# Design review: a nanobody against ribonuclease P protein component 4

Target, ribonuclease P protein component 4: MRRNRGKKPEHQIRIAKERILILFDEAAKMVKEDSALANRYVALARKIGMRYNVRLPTNLKRKVCKYCKAFLQPGVTSSVRLKNGCVRVKCFNCNKMIFYPLRQRDK

Starting nanobody: QVQLVESGGGLVQAGDSLRLSCAASGRTDDILVMGWFRQAPGKERERVASIVVFFGVPDYADSVKGRFTISRDNAKRTLYLQMNTLKPEDTAVYYCAAFTDDGREYWGQGTQVTVSS

This is the structural model for those sequences.
Amino acid sequence: MRRNRGKKPEHQIRIAKERILILFDEAAKMVKEDSALANRYVALARKIGMRYNVRLPTNLKRKVCKYCKAFLQPGVTSSVRLKNGCVRVKCFNCNKMIFYPLRQRDK
Amino acid sequence: QVQLVESGGGLVQAGDSLRLSCAASGRTDDILVMGWFRQAPGKERERVASIVVFFGVPDYADSVKGRFTISRDNAKRTLYLQMNTLKPEDTAVYYCAAFTDDGREYWGQGTQVTVSS
Repeated sequence: MRRNRGKKPEHQIRIAKERILILFDEAAKMVKEDSALANRYVALARKIGMRYNVRLPTNLKRKVCKYCKAFLQPGVTSSVRLKNGCVRVKCFNCNKMIFYPLRQRDK
Repeated sequence: QVQLVESGGGLVQAGDSLRLSCAASGRTDDILVMGWFRQAPGKERERVASIVVFFGVPDYADSVKGRFTISRDNAKRTLYLQMNTLKPEDTAVYYCAAFTDDGREYWGQGTQVTVSS
């Protein structure tokens, strides 16, 4: 049944999407008390997405450090600044910076 | 494409409060930052407040800090600006703007806010 390997039943996809959202919510609740547990929650959410071919929503993907995969919470495990037309996110786990440049209208 | 529609402007007296709304529709998943800008007659458009959408982190111009609050309802895809303790110098056309991760920017039509003495 190799030709059907990439297609999952709709109810499994719906459940996978729900589990991903729940895990990110639980990570946000836990990160101040136990950041390692929060990291494990988002790692599980990523594995669920891979298993069921469910892409993480972009807003959730940006809450995971692309370098070390830690869960990013402003004021706890990351800092977020908007300066010089750029969103600057620093991960406190690996100390790397993530930049999201914005187009400036009047430059 | 992203479409932005402002509402909630009007004529108020100094010291009053007013809340602006900006409804976003279309392809909103790629928005990094949303913000409120204003332009008074004969002046350059200036940033009032902005928010990093995926983290909900706000930033304010010094002239409105402590008086204005930006917020977003992600479920409704609506950006708000709560304006307290309004002053005549806050009189302007207020614009909602959205900035996407591919460098595009989208603007609403503007809503007039007039604060009388």

The site on the target combines helical residues (Thr58, Asn59, Arg62, Lys63), strand residues (Val80, Leu82, Val87, Val89, Tyr100, Pro101) and loop residues (Leu72, Pro74, Leu102, Arg103, Arg105). Much of it is hydrophobic, with positively charged side chains alongside.

In the starting binder, CDR1 sets Leu32 against the target's Arg62, Tyr100 and Leu102, and Val33 against Leu102. From CDR2, Val52, Phe55 and Val57 gather around the target's Val80, while Phe54 lies against its Asn59, Arg62 and Tyr100. Asp101 of CDR3 forms a salt bridge with the target's Arg62.

All structures and mutation effects here come from computational prediction, and none is measured. Each design is built on the baseline, the best design up to that point, and compared with it. Numbering is sequential along each chain and follows no antibody scheme.

## L32I + V53T + E105D

L32I + V53T + E105D is a predicted gain for binding and becomes the baseline. Ile32 keeps leucine's contacts with the target's Arg62, Tyr100 and Leu102, while binder positions 53 and 105 make no lasting contact before or after. The new interactions lie elsewhere: the backbone of binder Asp29 hydrogen-bonds to target Arg62, and binder Phe99 meets target Leu102. The loops may settle more favorably, but no single mutation can be credited.

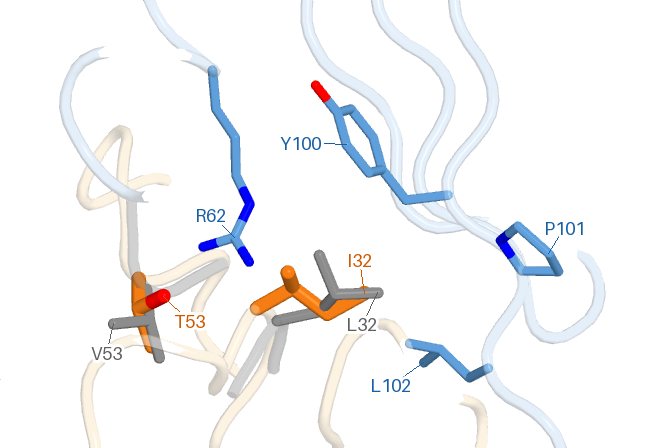
L32I and V53T, with old side chains in gray, new ones in orange and the target's Arg62, Tyr100, Pro101 and Leu102 in blue. Dashes in these pictures mark polar contacts in a single prediction; some don't hold up in repeat predictions, and the text doesn't count them.

## V33I

With V33I on the binder, predicted affinity falls far below the baseline, and the mutation is dropped. Val33 rests on the target's Leu102, and isoleucine keeps that contact while also reaching Val87. An extra hydrophobic contact is therefore no guarantee of improvement. The added methyl group may crowd a space that valine already fills.

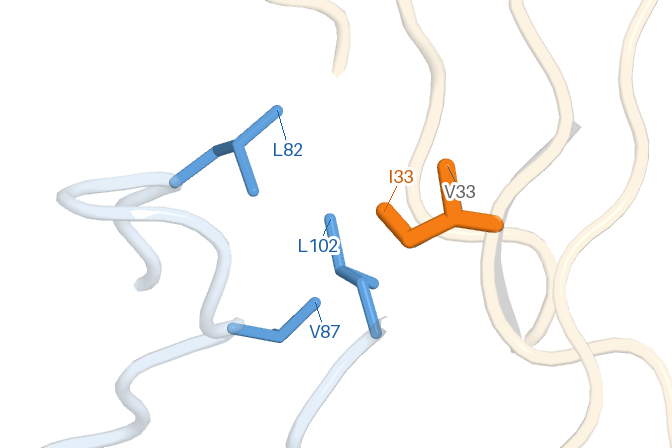
V33I beside the target's Leu82, Val87 and Leu102.

## I32P + F55Q

From what the model says, I32P + F55Q likely diminishes binding severely, so the baseline stands. The complex has no reliable predicted arrangement. Binder Phe55 normally sits among the target's Lys63, Leu72, Pro74, Val80 and Val89, a largely nonpolar setting that should suit glutamine poorly. Proline at binder position 32 removes a backbone NH and constrains CDR1, so either mutation could be responsible.

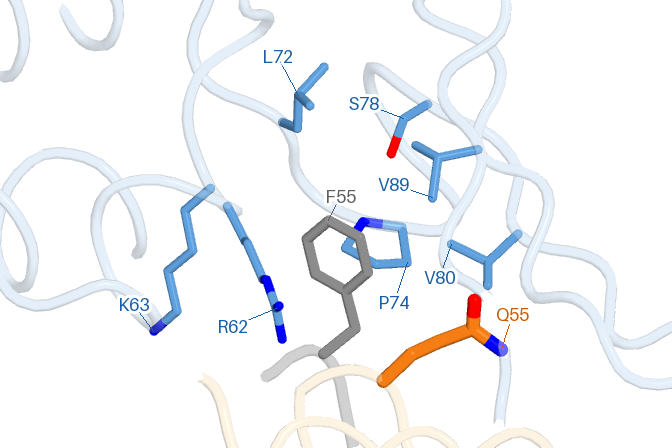
F55Q with target residues including Lys63, Leu72, Pro74, Val80 and Val89.

## F55G + F99Y

F55G + F99Y leaves the binder's modelled hold about as it was, and is not kept. Glycine gives up the contacts of Phe55, and the binder docks differently. Tyr99 retains phenylalanine's contact with the target's Leu102, adds Val87 and hydrogen-bonds to Arg62. These may compensate for the lost ring, but the changed pose means the result does not show Phe55 to be dispensable in the original one.

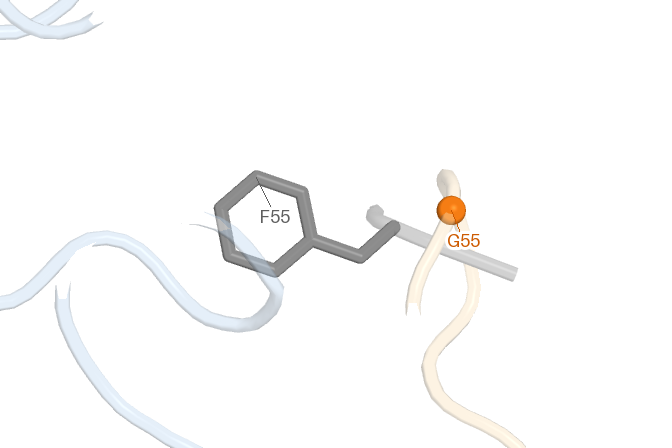
F55G, with the old binder laid onto the new pose and no target residue close enough to draw.

## D30N + F54A + D101G

D30N + F54A + D101G is a large predicted loss for binding and is discarded. The model cannot place the binder with confidence. Binder Asp30 only grazes the target's Thr58 and Arg62, but the other mutations remove the ring lying against Asn59, Arg62 and Tyr100 and the salt bridge to Arg62. Stripping both packing and charge pairing from that arginine is a plausible cause.

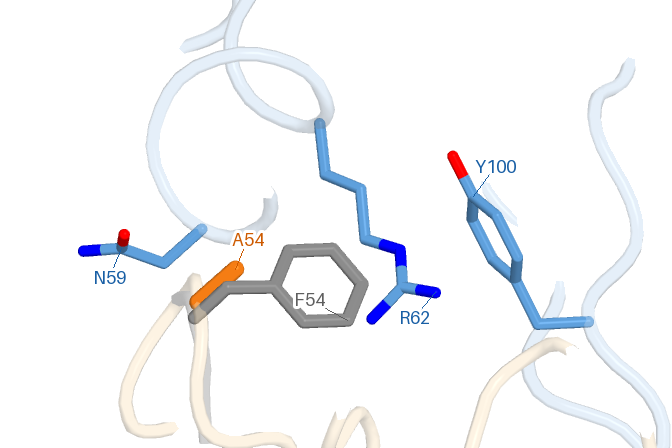
F54A near the target's Asn59, Arg62 and Tyr100.

## I32Y + F99Y + G103T

For the I32Y + F99Y + G103T variant, computed affinity is far lower than the baseline's, and nothing carries forward. No dependable pose emerges. In the baseline, binder Ile32 and Phe99 both touch the target's Leu102, and Gly103 brushes its Arg103. A tyrosine may be too bulky for the place Ile32 occupies by the target's Arg62 and Tyr100, though all three mutations add size and their effects cannot be separated.

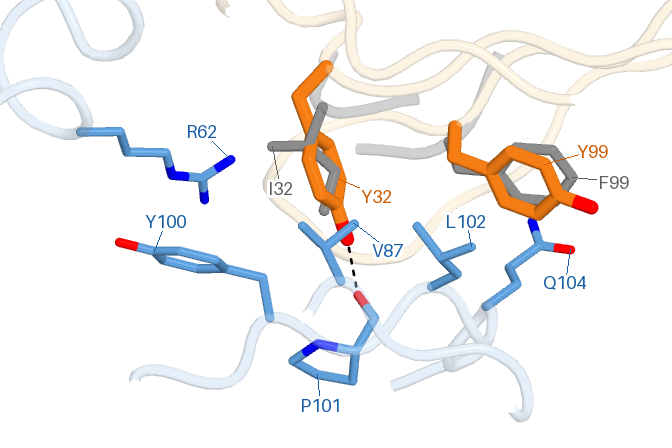
I32Y and F99Y with target residues including Arg62, Val87, Tyr100 and Leu102.

## I31V + F55L + G56D

According to the model, I31V + F55L + G56D likely has little effect on binding, and the baseline is unchanged. Leu55 reproduces phenylalanine's contacts with the target's Lys63, Leu72, Pro74, Val80 and Val89, and binder Phe54 now reaches Val89 too. Binder position 31 still only skims target Arg62, and position 56 stays out of steady contact. The patch around position 55 appears to accept an aliphatic side chain as well as a ring.

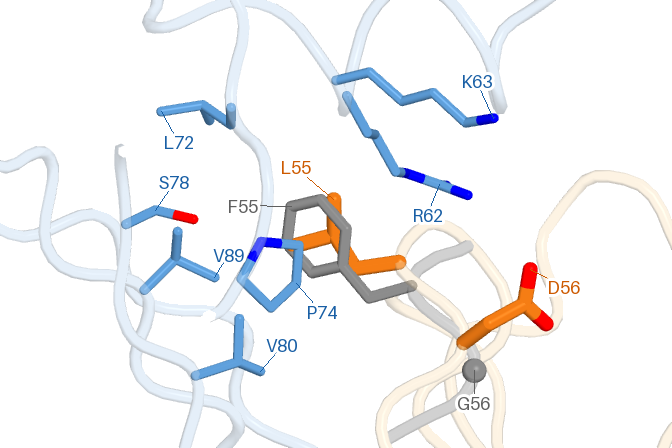
F55L and G56D with target residues including Lys63, Leu72, Pro74, Val80 and Val89.

## I32Q + F55R

I32Q + F55R leaves the predicted hold on the target much looser and is set aside. The binder has no convincing docked position. Two hydrophobic side chains at the interface become polar, and Arg55 would bring a positive charge to a nonpolar patch bordered by the target's Lys63. That mismatch could explain the loss, as could replacing Ile32 beside the target's Tyr100 and Leu102.

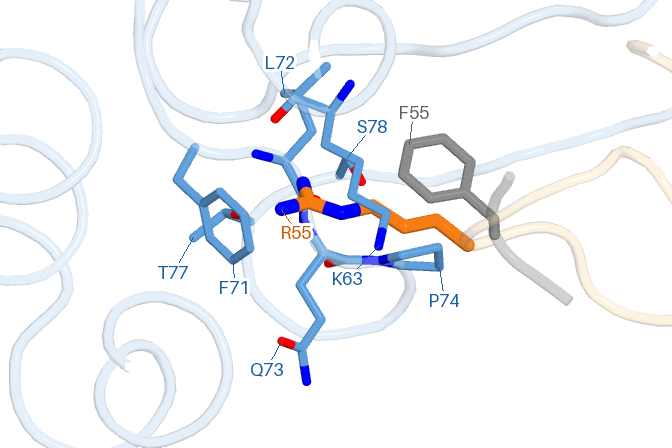
F55R, with the variant laid onto the earlier pose, near target residues including Lys63, Leu72 and Pro74.

## G103A

G103A is a computed gain for binding and joins the baseline. Where glycine scarcely reaches the target's Arg103, alanine lies against its Pro101, Arg103 and Gln104 and forms a backbone-to-backbone hydrogen bond with Gln104. As the only mutation, it can take the credit. The methyl group probably supplies packing surface while making CDR3 less flexible.

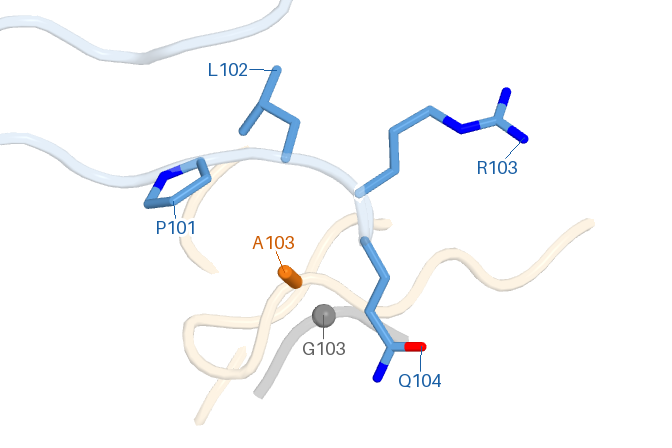
G103A against the target's Pro101, Leu102, Arg103 and Gln104.

## S50I + F54W

With S50I + F54W, predicted affinity roughly matches the baseline, and the pair is not adopted. Ile50 turns serine's marginal contact with the target's Leu82 into real packing. Trp54 keeps phenylalanine's partners, the target's Asn59, Arg62 and Tyr100, and hydrogen-bonds to the Arg62 backbone. However, binder Ile32 loses touch with Arg62, which may offset these additions. A larger aromatic at position 54 seems tolerated.

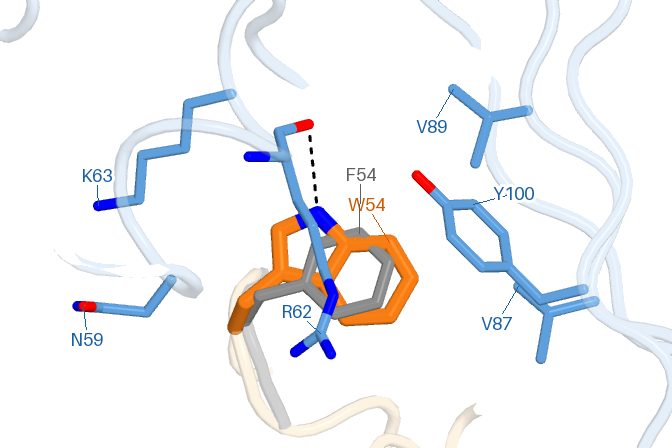
F54W with target residues including Asn59, Arg62 and Tyr100.

## F99Y + A103L

The model suggests that F99Y + A103L likely enhances binding, and this design becomes the baseline. Tyr99 contacts the target's Leu102 just as phenylalanine does. Leu103 keeps the target's Pro101 and trades alanine's contacts with Arg103 and Gln104, including the hydrogen bond, for Leu102. Binder Asp105 now lies against target Arg103. Better hydrophobic coverage by CDR3 is a reasonable explanation, although neither mutation is tested alone.

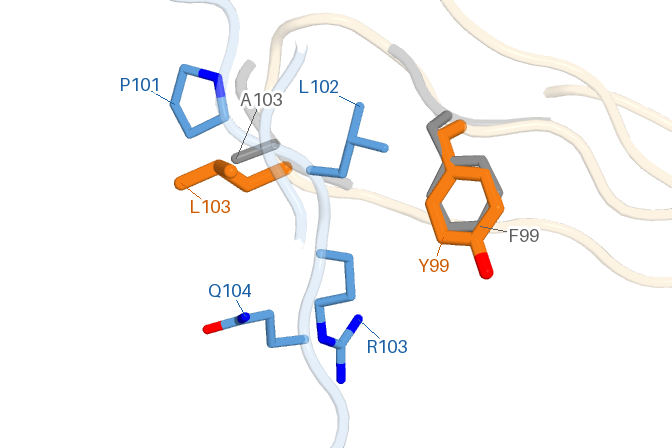
A103L and F99Y by the target's Pro101, Leu102, Arg103 and Gln104.

## V33I + L103I

V33I + L103I leaves the modelled hold far looser, and both mutations are dropped. Ile33 adds the target's Leu82 and Val87 to its Leu102 contact, and the backbone of binder Ile31 gains a hydrogen bond to target Arg62. Ile103 keeps the target's Pro101 but exchanges Leu102 for Arg103 and Gln104. Since V33I alone already gives a large predicted loss, this design says little about isoleucine at position 103.

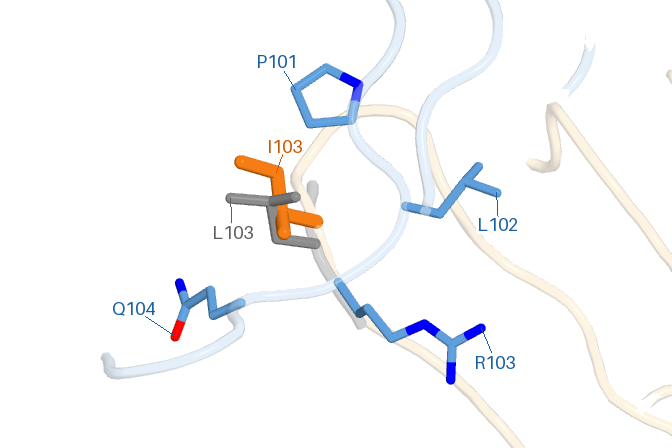
L103I next to the target's Pro101, Leu102, Arg103 and Gln104.

## F54V + Y99F

F54V + Y99F is predicted to be a major loss for binding, so the baseline stays. The model finds no trustworthy arrangement of the complex. Y99F restores a residue that contacts the target's Leu102 in earlier baselines, which puts more suspicion on F54V. Valine is short and branched, and probably cannot replace a flat ring against the target's Arg62 and Tyr100.

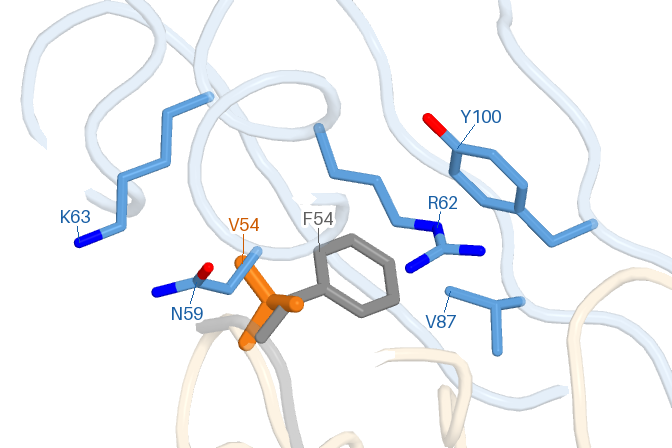
F54V with target residues including Asn59, Arg62 and Tyr100.

## V33Y + Y99L + L103E

For V33Y + Y99L + L103E, modelled affinity drops sharply relative to the baseline, and the design is discarded. Tyr33 extends from the target's Leu102 to Leu82 and Val87, Leu99 adds target Tyr100, and Glu103 keeps Pro101 but loses Leu102. The pose shifts, bringing binder Asp30 and Asp101 to target Thr58 and binder Arg47 to target Leu82, while Ile32 parts from Leu102. Bulk at position 33 may again disturb the fit, and glutamate is an unpromising partner for a nonpolar surface.

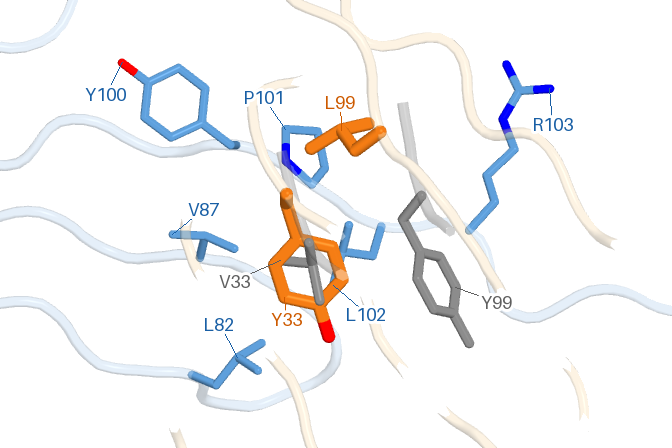
V33Y and Y99L with target residues including Leu82, Val87, Tyr100 and Leu102.

## F54L + D101N

Going by the model, F54L + D101N likely weakens binding greatly, and it is not retained. The binder's placement becomes uncertain. Leucine lacks the aromatic face that Phe54 presents to the target's Arg62 and Tyr100, and asparagine lacks the charge for the Arg62 salt bridge. Both mutations affect the same arginine, so their shares of the loss are unknown.

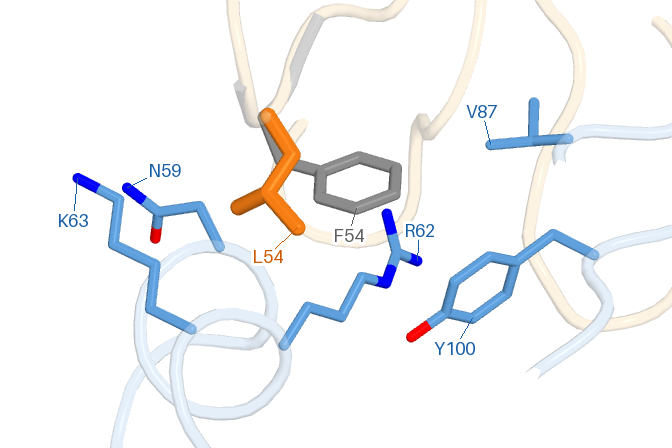
F54L with target residues including Asn59, Arg62 and Tyr100.

## V52I + F55Y + V57Q

V52I + F55Y + V57Q leaves the computed hold much looser, and the baseline remains. Ile52 adds the target's Leu82 to Val80 and Val87, and binder Phe54 picks up Val89. However, Tyr55 keeps only the target's Pro74 and Val80, losing Lys63, Leu72 and Val89, while Gln57 gives up valine's contacts with Pro74 and Val80. The added polar groups probably keep CDR2 from seating fully on this hydrophobic surface.

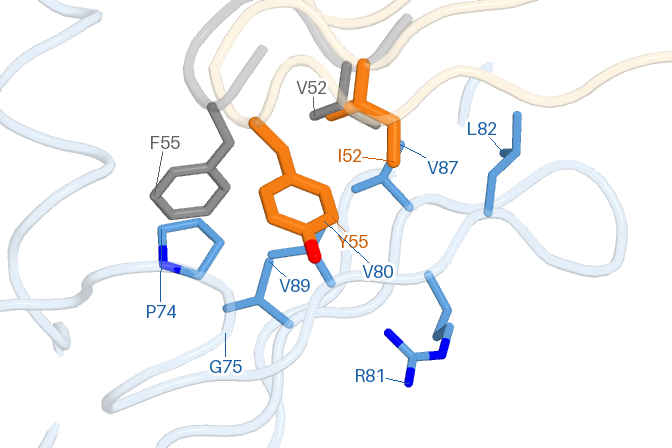
F55Y and V52I with target residues including Pro74, Val80, Leu82, Val87 and Val89.

## The final design

The best design is the one produced by F99Y + A103L. Relative to the start it carries L32I + V53T + F99Y + G103L + E105D, and it is predicted to bind far better, with a confidently modelled interface. In this complex, binder Asp105 forms salt bridges with the target's Arg103 and Arg105.

Final nanobody: QVQLVESGGGLVQAGDSLRLSCAASGRTDDIIVMGWFRQAPGKERERVASIVTFFGVPDYADSVKGRFTISRDNAKRTLYLQMNTLKPEDTAVYYCAAYTDDLRDYWGQGTQVTVSS

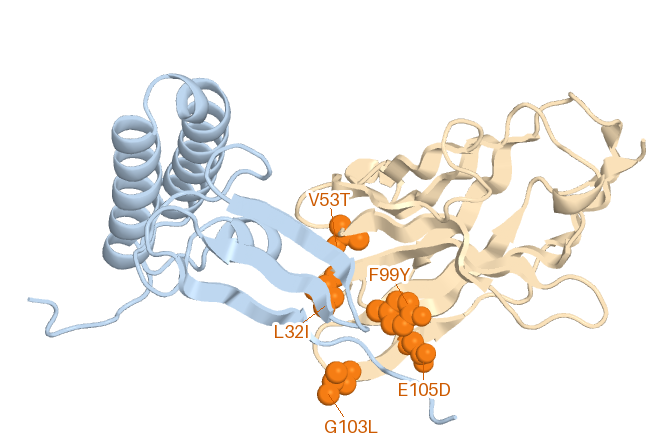
The whole final complex, with the target in pale blue, the binder in pale orange and side chains that differ from the start as orange spheres.

## What this target wants from a binder

Around the target's Arg62 and Tyr100, the predictions favor an aliphatic residue such as isoleucine at binder position 32, an aromatic at 54 and aspartate at 101. Phenylalanine and tryptophan both appear to fit at 54. Every design that removes this ring, neutralizes Asp101, or puts proline, tyrosine or glutamine at 32 fares far worse in the model, though always with other mutations present.

On the hydrophobic surface around the target's Pro74 and Val80, the predictions favor valines at binder positions 52 and 57, with phenylalanine or leucine at 55. Polar or charged side chains at 55 and 57 are best avoided. Glycine at 55 holds level only alongside F99Y and in a different pose.

Near the target's Pro101 and Leu102, the predictions favor keeping binder Val33, since every design that enlarges it does much worse despite added contacts. They also favor an aromatic at binder position 99 and a nonpolar side chain at 103, where alanine improves on glycine and leucine paired with Tyr99 does better still. Binder Asp105 completes this edge with a negative charge beside the target's Arg103 and Arg105, although its own contribution is never isolated.